# Reshaping a minibinder for the OCT domain of Obg

A phenylalanine sits in a loop of the OCT domain of the GTPase Obg from Thermobifida fusca, offering its aromatic ring beside a helix and a strand. This patch, hydrophobic in the middle and acidic around the rim, is the target site for a 76-residue minibinder. All structures and outcomes here come from computer predictions evaluated at the interface, not from measurements.

Target sequence: PREIGEIPFQVIPLGNNVFRVIGDKPTRWVRQTDFSNDEAVGYLADRLNRLGIEEALAEAGATAGAEVHIGDEDNPVVFDWDP

Starting binder: HEVEVYIEEYPGYRLLASVAYLRKGNLVIKRIFLRDDGTAERVVILISRDGKRRRTFRVNYPPMTPEEAERIIRGQ

Predicted starting complex, target first:
């Protein structure tokens, strides 16, 4: 049977147009991205979009300027979404 | 591709910024806010070729030296 570990990601509304993304793939991808490398950051953005993150944000009620936290709660990568 | 670099000093921190184009035509704006304690926040802004889509990532980095920050901003 499938459990939460087989769900690619989950978008959690935190209020005030702020959201948290949890899931193995987005968490690993932000951890593995060298934010000093511009091409790597571009690929991260592309991968998150292809995974369906931006569609899920819209479905969860996100609007322009949504603040999205990905990865560790102590030091998340913060993604500002501007559809 | 062309890279423009700006470095400004403020009380308590230094702002380093650059603008560059990726091969796919996106514009990349990078900013590093380097605080006196060595901690840094990095902002990377991707702007689509048509200028209509913007995606921003903000990340706190481990401590870095001013020289490391300059290398990152200059693409070196």
């Amino acid at each position: 049977p499938r459990e939460i570990g087989e769900i690619p990601f989950q978008v959690i509304p935190l209020g005030n147009n702020v959201f948290r993304v949890i899931g193995d793939k987005p968490t690993r991808w932000v951890r593995q991205t060298d934010f000093s490398n511009d091409e790597a950051v571009g690929y991260l953005a592309d991968r998150l979009n292809r995974l369906g993150i931006e569609e899920a944000l819209a479905e969860a009620g996100a609007t322009a300027g949504a603040e999205v936290h990905i990865g560790d709660e102590d030091n998340p990568v913060v993604f500002d979404w501007d559809p | 591709h062309e890279v423009e670099v700006y470095i400004e000093e403020y009380p308590g921190y230094r702002l380093l910024a650059s603008v560059a184009y990726l091969r796919k035509g996106n514009l990349v704006i990078k900013r590093i806010f380097l605080r006196d304690d060595g901690t840094a926040e990095r902002v990377v802004i991707l702007i689509s070729r048509d200028g209509k889509r913007r995606r921003t990532f903000r990340v706190n980095y481990p401590p870095m030296t001013p020289e490391e920050a300059e290398r990152i901003i200059r693409g070196q």

The loop phenylalanine is target Phe35. In the starting model, the binder's fourth strand pairs with the backbone of target Val78 and Asp80 and sets binder Phe57 and Val59 against the hydrophobic patch. From the third strand, binder Val44 and Leu46 cover target Val41, while binder Lys30, Arg55 and Arg58 form salt bridges with the rim.

Each step makes substitutions in the best binder so far, called the incumbent.

## Step 1: Arg49→Pro/Gly75→Ser

With Arg49→Pro/Gly75→Ser, predicted affinity increases, and the variant becomes the incumbent. Neither loop position keeps a contact with the target before or after, so contacts do not explain the gain. Adding proline and removing glycine both restrict a backbone, which might steady the binder.

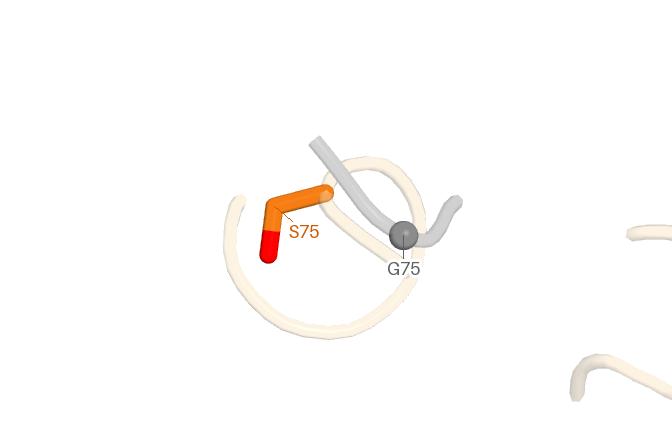
Gly75→Ser, with the old residue gray and the new one orange; target residues, blue in close-ups, are too distant to appear here. These views use one predicted model apiece and draw its polar contacts as dashes; the text goes by what most predictions agree on, which may be fewer bonds.

## Step 2: Lys30→Asn/Arg55→Tyr

The Lys30→Asn/Arg55→Tyr variant is expected to be a weaker binder and is dropped. On the binder's second strand, Lys30 forms a salt bridge with target Asp38 and a hydrogen bond to the Ser36 backbone; the shorter, neutral asparagine only hydrogen-bonds to Asp38. Binder Tyr55 still rests on target Phe79 and adds Ala45. Losing positive charge beside an acidic surface may outweigh that extra packing.

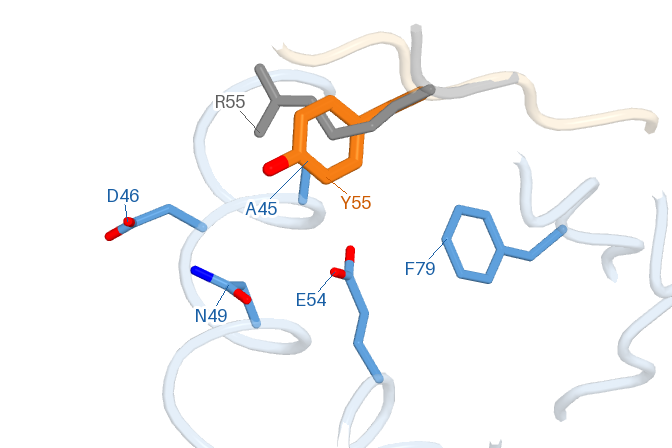
Arg55→Tyr with target Ala45, Asp46, Asn49, Glu54 and Phe79.

## Step 3: Arg23→Tyr/Phe57→Tyr

Arg23→Tyr/Phe57→Tyr is predicted to be very harmful, and the incumbent stays. Binder Arg23, on the first strand, only grazes target Asp38 and Glu39, whereas binder Phe57 nestles among target Phe35, Val41, Leu44, Ala45, Leu48 and Phe79. The variant cannot be placed reliably on the target. Burying a hydroxyl in that nonpolar pocket is a plausible cause, though either substitution could contribute.

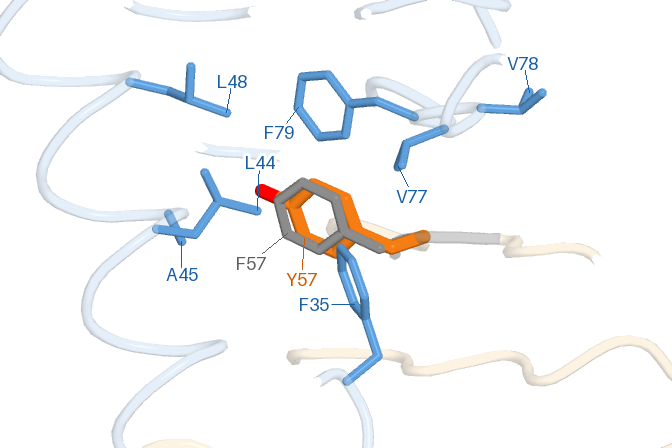
Phe57→Tyr amid target Phe35, Leu44, Ala45, Leu48 and Phe79.

## Step 4: Lys30→Arg/Arg42→Gln

Lys30→Arg/Arg42→Gln leaves predicted affinity about the same and is not adopted. Binder Arg30 preserves the salt bridge to target Asp38. On the third strand, binder Gln42 gives up the arginine's packing and backbone hydrogen bond with target Phe35, suggesting that those contacts are worth little or are offset by the other substitution.

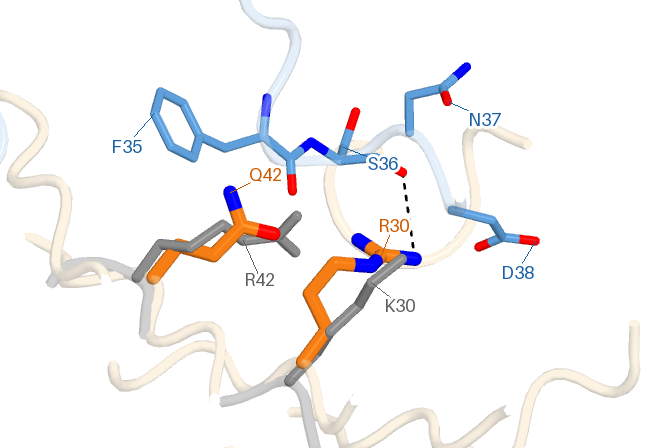
Lys30→Arg/Arg42→Gln beside target Phe35, Ser36, Asn37 and Asp38.

## Step 5: Val44→Ala/Arg58→Glu

Val44→Ala/Arg58→Glu makes the design far less likely to bind, by the model, and is rejected. In the incumbent, Val44 lies against target Val41, and binder Arg58 pairs with target Glu67 and Asp80. No trustworthy complex emerges for the variant. Presumably alanine withdraws hydrophobic cover, while glutamate turns attraction into repulsion.

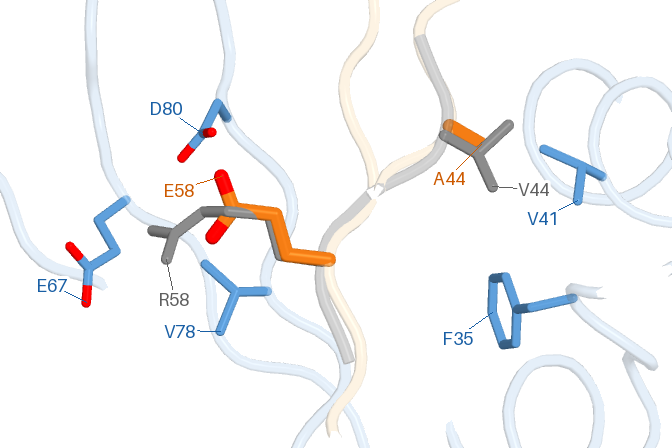
Val44→Ala/Arg58→Glu with target Phe35, Val41, Glu67, Val78 and Asp80.

## Step 6: Arg42→Leu/Tyr61→Leu

After Arg42→Leu/Tyr61→Leu, predicted affinity increases greatly, and both substitutions are carried forward. Binder Leu42 loses the hydrogen bond to target Phe35 but still packs there, and a nonpolar side chain may suit the ring better. Binder position 61 loses a faint contact with target Phe35 and Ser36, and neighbouring binder Asn60 changes how it hydrogen-bonds to target Asn75. The two leucines' contributions cannot be separated.

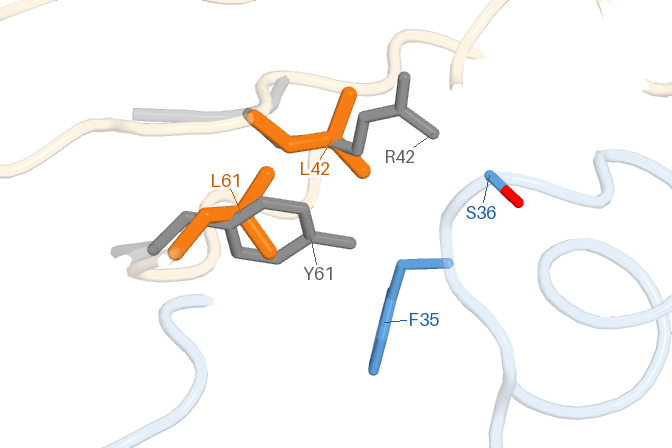
Arg42→Leu/Tyr61→Leu near target Phe35 and Ser36.

## Step 7: Phe57→Gln/Ser75→Gln

Phe57→Gln/Ser75→Gln is far inferior by the score, so the incumbent stands. The prediction settles on no dependable binding arrangement. Binder Ser75 merely brushes target Ser36, making the likelier cause the exchange of binder Phe57 for a polar amide, which is poorly suited to the hydrophobic pocket.

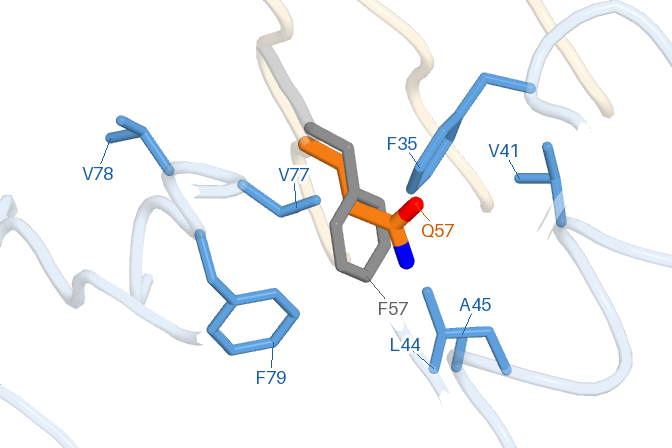
Phe57→Gln among target Phe35, Val41, Leu44, Ala45 and Phe79.

## Step 8: Leu46→Met/Asn60→Ile

Leu46→Met/Asn60→Ile decreases predicted affinity and is set aside. Binder Met46 keeps target Val41 and reaches Gly42, but binder Ile60 can only lean on target Asn75, where asparagine makes a hydrogen bond. The salt bridge from binder Lys24 to target Glu39 also disappears. The added packing apparently fails to repay these polar losses.

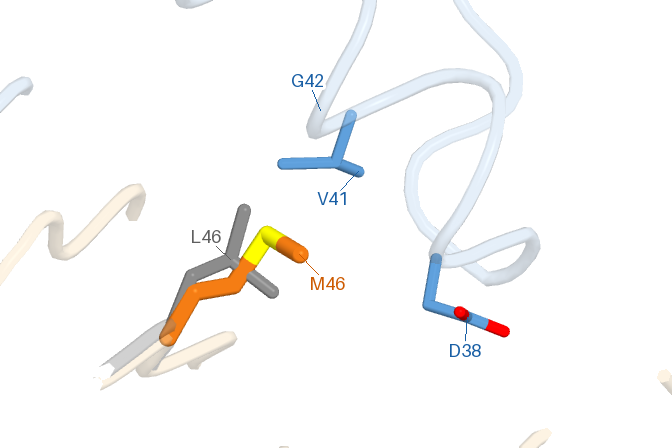
Leu46→Met facing target Asp38, Val41 and Gly42.

## Step 9: Arg14→Thr/Lys24→Asp

Arg14→Thr/Lys24→Asp is predicted to be harmless but no real help, and the incumbent remains. Binder position 14 has no lasting target contact. At loop position 24, the binder loses its salt bridge to target Glu39 and puts a like charge near target Asp46. New contacts from binder Leu22 and Arg23 to target Glu39 may compensate.

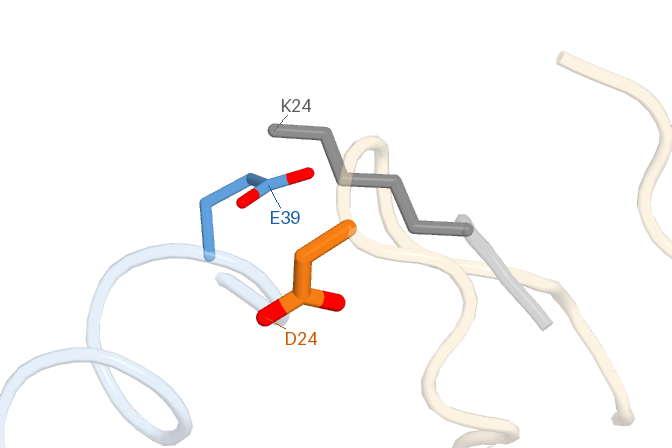
Lys24→Asp next to target Glu39.

## Step 10: Leu42→Val/Ile72→Thr

Leu42→Val/Ile72→Thr is expected to give a weaker binder and is not kept. The shorter binder Val42 hardly reaches target Phe35, while Thr72, on the binder's helix, settles more firmly against target Ser36. Binder Tyr21 also loses its hold on target Asp38. Leucine's reach may matter, although this step does not isolate it.

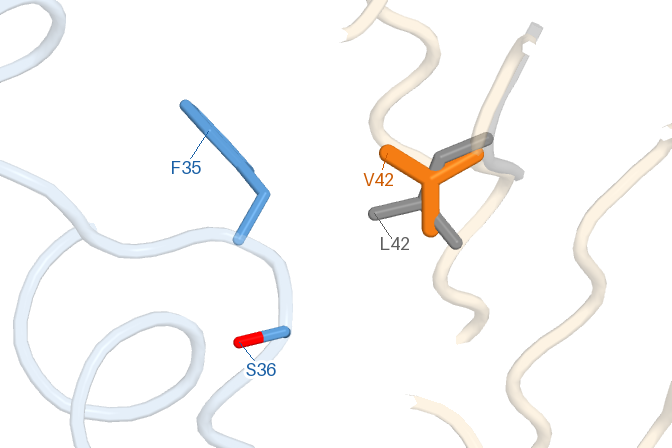
Leu42→Val alongside target Phe35 and Ser36.

## Step 11: Arg23→Tyr/Arg54→Asn

With Arg23→Tyr/Arg54→Asn, predicted affinity falls sharply, and the variant is discarded. In this incumbent, Arg23 lies against target Asp38 and Glu39 and forms a salt bridge with Asp38; tyrosine keeps the packing but not the bridge. Binder Asn54 makes closer contact with target Asp82, yet it too removes a positive charge. Weaker attraction to the acidic rim is a reasonable reading.

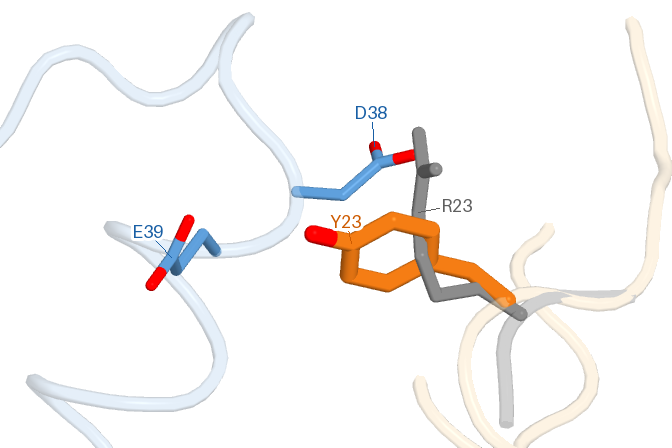
Arg23→Tyr with target Asp38 and Glu39.

## Step 12: His1→Asn/Tyr10→Arg

His1→Asn/Tyr10→Arg is predicted to be helpful, and the pair joins the incumbent. Both positions lie in binder loops, with no persistent target contact, old or new, to account for the result. The added positive charge might attract the acidic target from a distance, but that is conjecture.

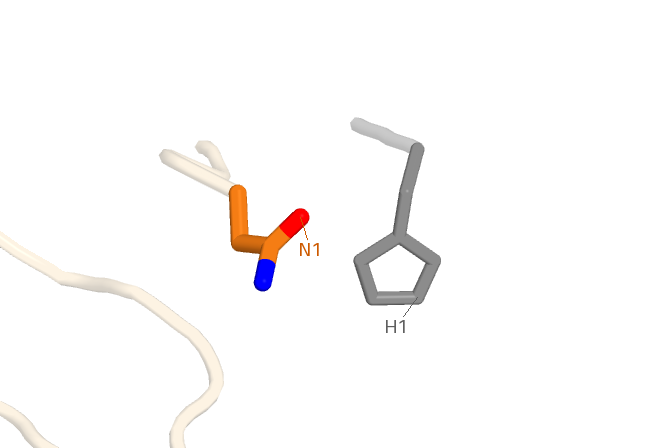
His1→Asn, with the old binder laid onto the new pose and no target residue near enough to draw.

## Step 13: Glu9→Pro/Asp36→Glu

Glu9→Pro/Asp36→Glu comes out about level by the score and is not carried forward. These binder loop positions make no regular contact with the target in either version, which fits the neutral result.

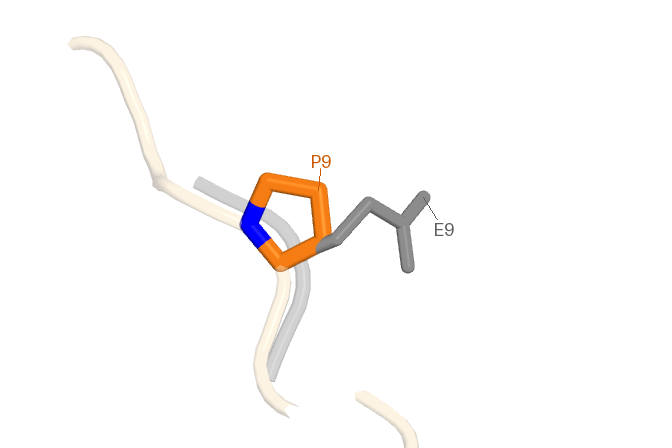
Glu9→Pro, with no target residue within drawing range.

## Step 14: Asn1→His/Lys30→Trp

The Asn1→His/Lys30→Trp variant is much less likely to bind, by the model, and the incumbent holds. Binder position 1 stays out of contact. Binder Trp30 spreads over target Phe35, Ser36, Asn37 and Asp38 but forfeits the lysine's charge and its hydrogen bond to the Ser36 backbone. A bulky ring seems a poor match for this largely polar stretch, despite touching more of it.

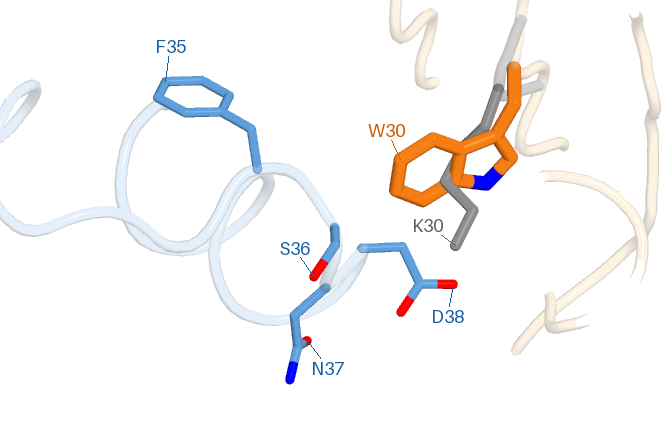
Lys30→Trp beside target Phe35, Ser36, Asn37 and Asp38.

## Step 15: Lys30→Asn/Asn60→Leu

Lys30→Asn/Asn60→Leu brings a large decrease in predicted affinity and is rejected. Binder Asn30 hydrogen-bonds to target Asp38 instead of the Ser36 backbone, and binder Leu60 loses the bond to target Asn75, scarcely meeting it. Binder Arg55 also switches its salt bridge from target Asp46 to Glu54. Together with steps 2 and 8, this suggests a preference for charge at binder position 30 and hydrogen bonding at 60.

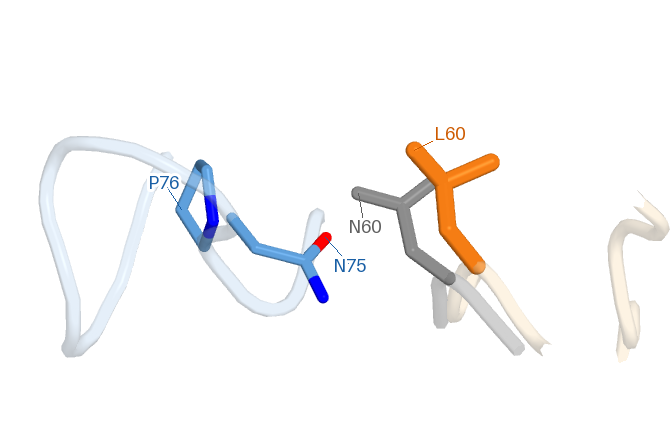
Asn60→Leu near target Asn75 and Pro76.

## Step 16: Tyr21→Trp/Val59→Met

With Tyr21→Trp/Val59→Met, the design is expected to be a much weaker binder, so neither is kept. On the binder's first strand, Tyr21 packs and hydrogen-bonds with target Asp38, which tryptophan only skims. Binder Met59 retains target Phe35 but loses Val77, and binder Lys24 lets go of target Glu39. Both larger side chains appear to fit less well.

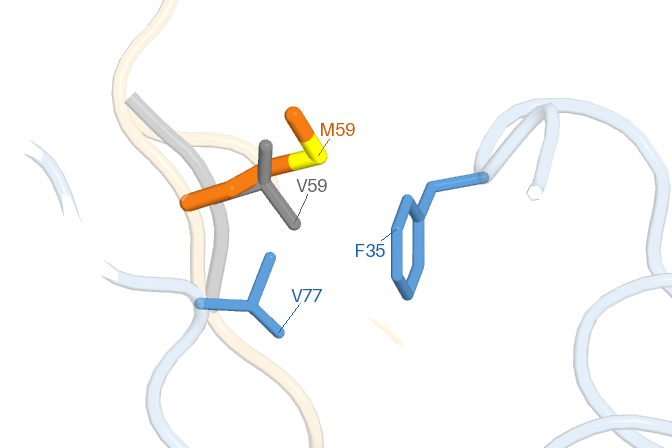
Val59→Met with target Phe35 and Val77.

## Step 17: Lys30→Val/Phe57→Leu

Lys30→Val/Phe57→Leu is predicted to be strongly harmful, leaving the incumbent in place. Binder Val30 touches target Asp38 but loses the hydrogen bond to Ser36. Binder Leu57 gains target Val77 while giving up Phe35, Val41 and Leu48, and the whole binder shifts. Leucine may be too small to hold the original arrangement.

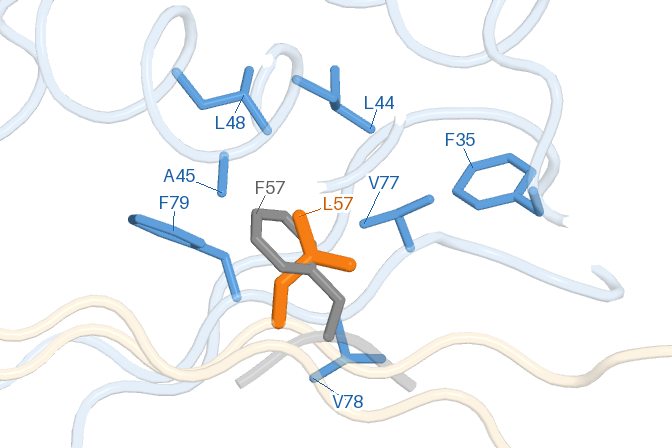
Phe57→Leu amid target Phe35, Leu44, Ala45, Leu48, Val77 and Phe79.

## Step 18: Lys24→Thr/Phe57→Leu

Lys24→Thr/Phe57→Leu is far inferior by the score and is dropped. Binder Thr24 loses the salt bridge to target Glu39, and binder Leu57 holds only target Val41 and Phe79. Since losing Lys24 is tolerated in step 9, the underfilled pocket is the more probable cause.

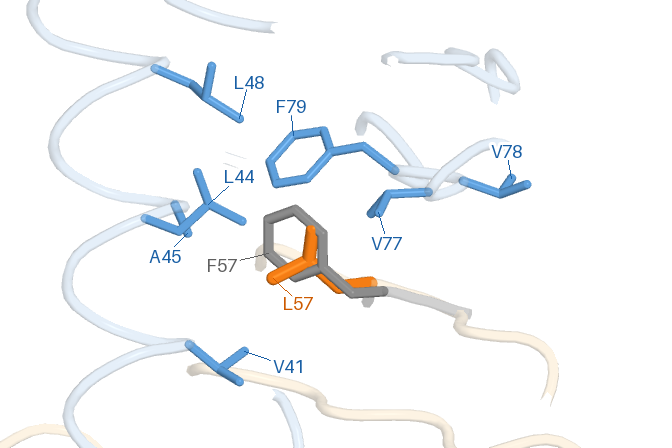
Phe57→Leu with target Val41, Leu44, Ala45, Leu48 and Phe79.

## Step 19: Ala20→Pro/Val43→Ala

Ala20→Pro/Val43→Ala lowers predicted affinity, and the incumbent is retained. Neither strand position engages the target directly, but binder Tyr21 loses its hydrogen bond to target Asp38 and binder Arg55 changes partners. Proline disrupts backbone hydrogen bonding, and alanine favors strands less than valine does, so the binder's sheet may be disturbed.

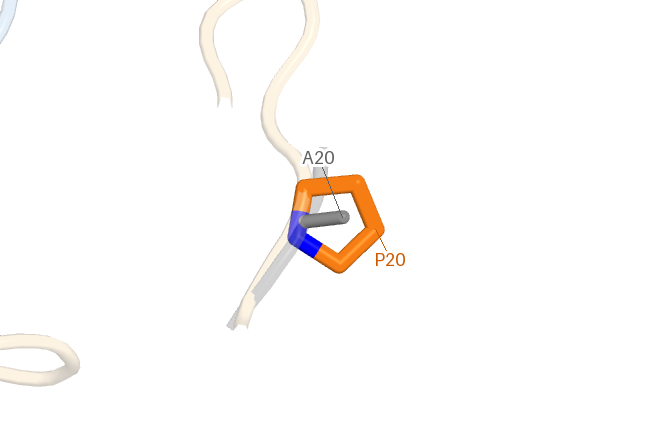
Ala20→Pro, with no target residue close enough to show.

## The resulting design

The best design is the incumbent from step 12, carrying His1→Asn/Tyr10→Arg/Arg42→Leu/Arg49→Pro/Tyr61→Leu/Gly75→Ser. It is expected to be a far stronger binder than the start, and its interface is predicted with confidence.

Final binder: NEVEVYIEERPGYRLLASVAYLRKGNLVIKRIFLRDDGTAELVVILISPDGKRRRTFRVNLPPMTPEEAERIIRSQ

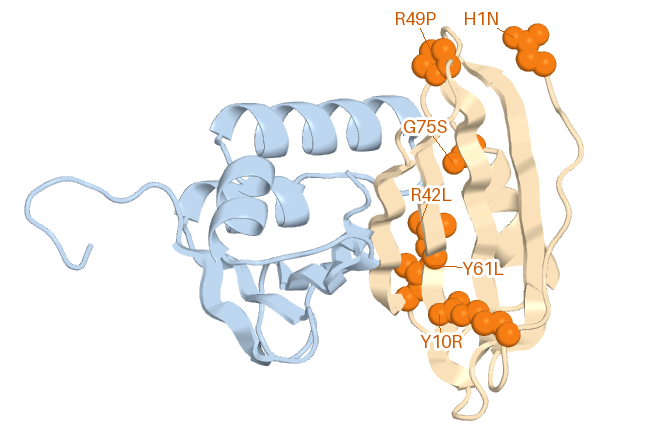
The whole final complex, with the target pale blue, the binder pale orange and side chains that differ from the start as orange spheres.

## What this target wants from a binder

The predictions favor a hydrophobic centre held beside a paired strand. Binder Thr56 and Arg58 make the backbone hydrogen bonds to target Asp80 and Val78, and between them binder Phe57 fills the pocket. Every variant with tyrosine, glutamine or leucine there fares far worse. Around it, binder Val44 and Leu46 cover target Val41, binder Val59 meets target Phe35 and Val77, and binder Leu42, part of the largest gain, rests on target Phe35.

At the rim, the predictions favor positive charges and well-placed hydrogen bonds. Binder Arg23 and Tyr21 engage target Asp38, binder Arg58 pairs with target Glu67 and Asp80, and binder Asn60 bonds to target Asn75. Binder position 30 appears to suit lysine or arginine, whereas binder Lys24 seems dispensable. Because substitutions come in pairs throughout, these individual preferences remain inferences.

The models argue against polar or smaller residues at binder position 57, an acid at 58, neutral residues at 23 and 30, nonpolar ones at 60, and changes likely to unsettle the sheet. Extra packing seems a poor trade for a salt bridge or hydrogen bond at these rim positions, while loops outside the interface can offer predicted gains that direct contacts do not explain.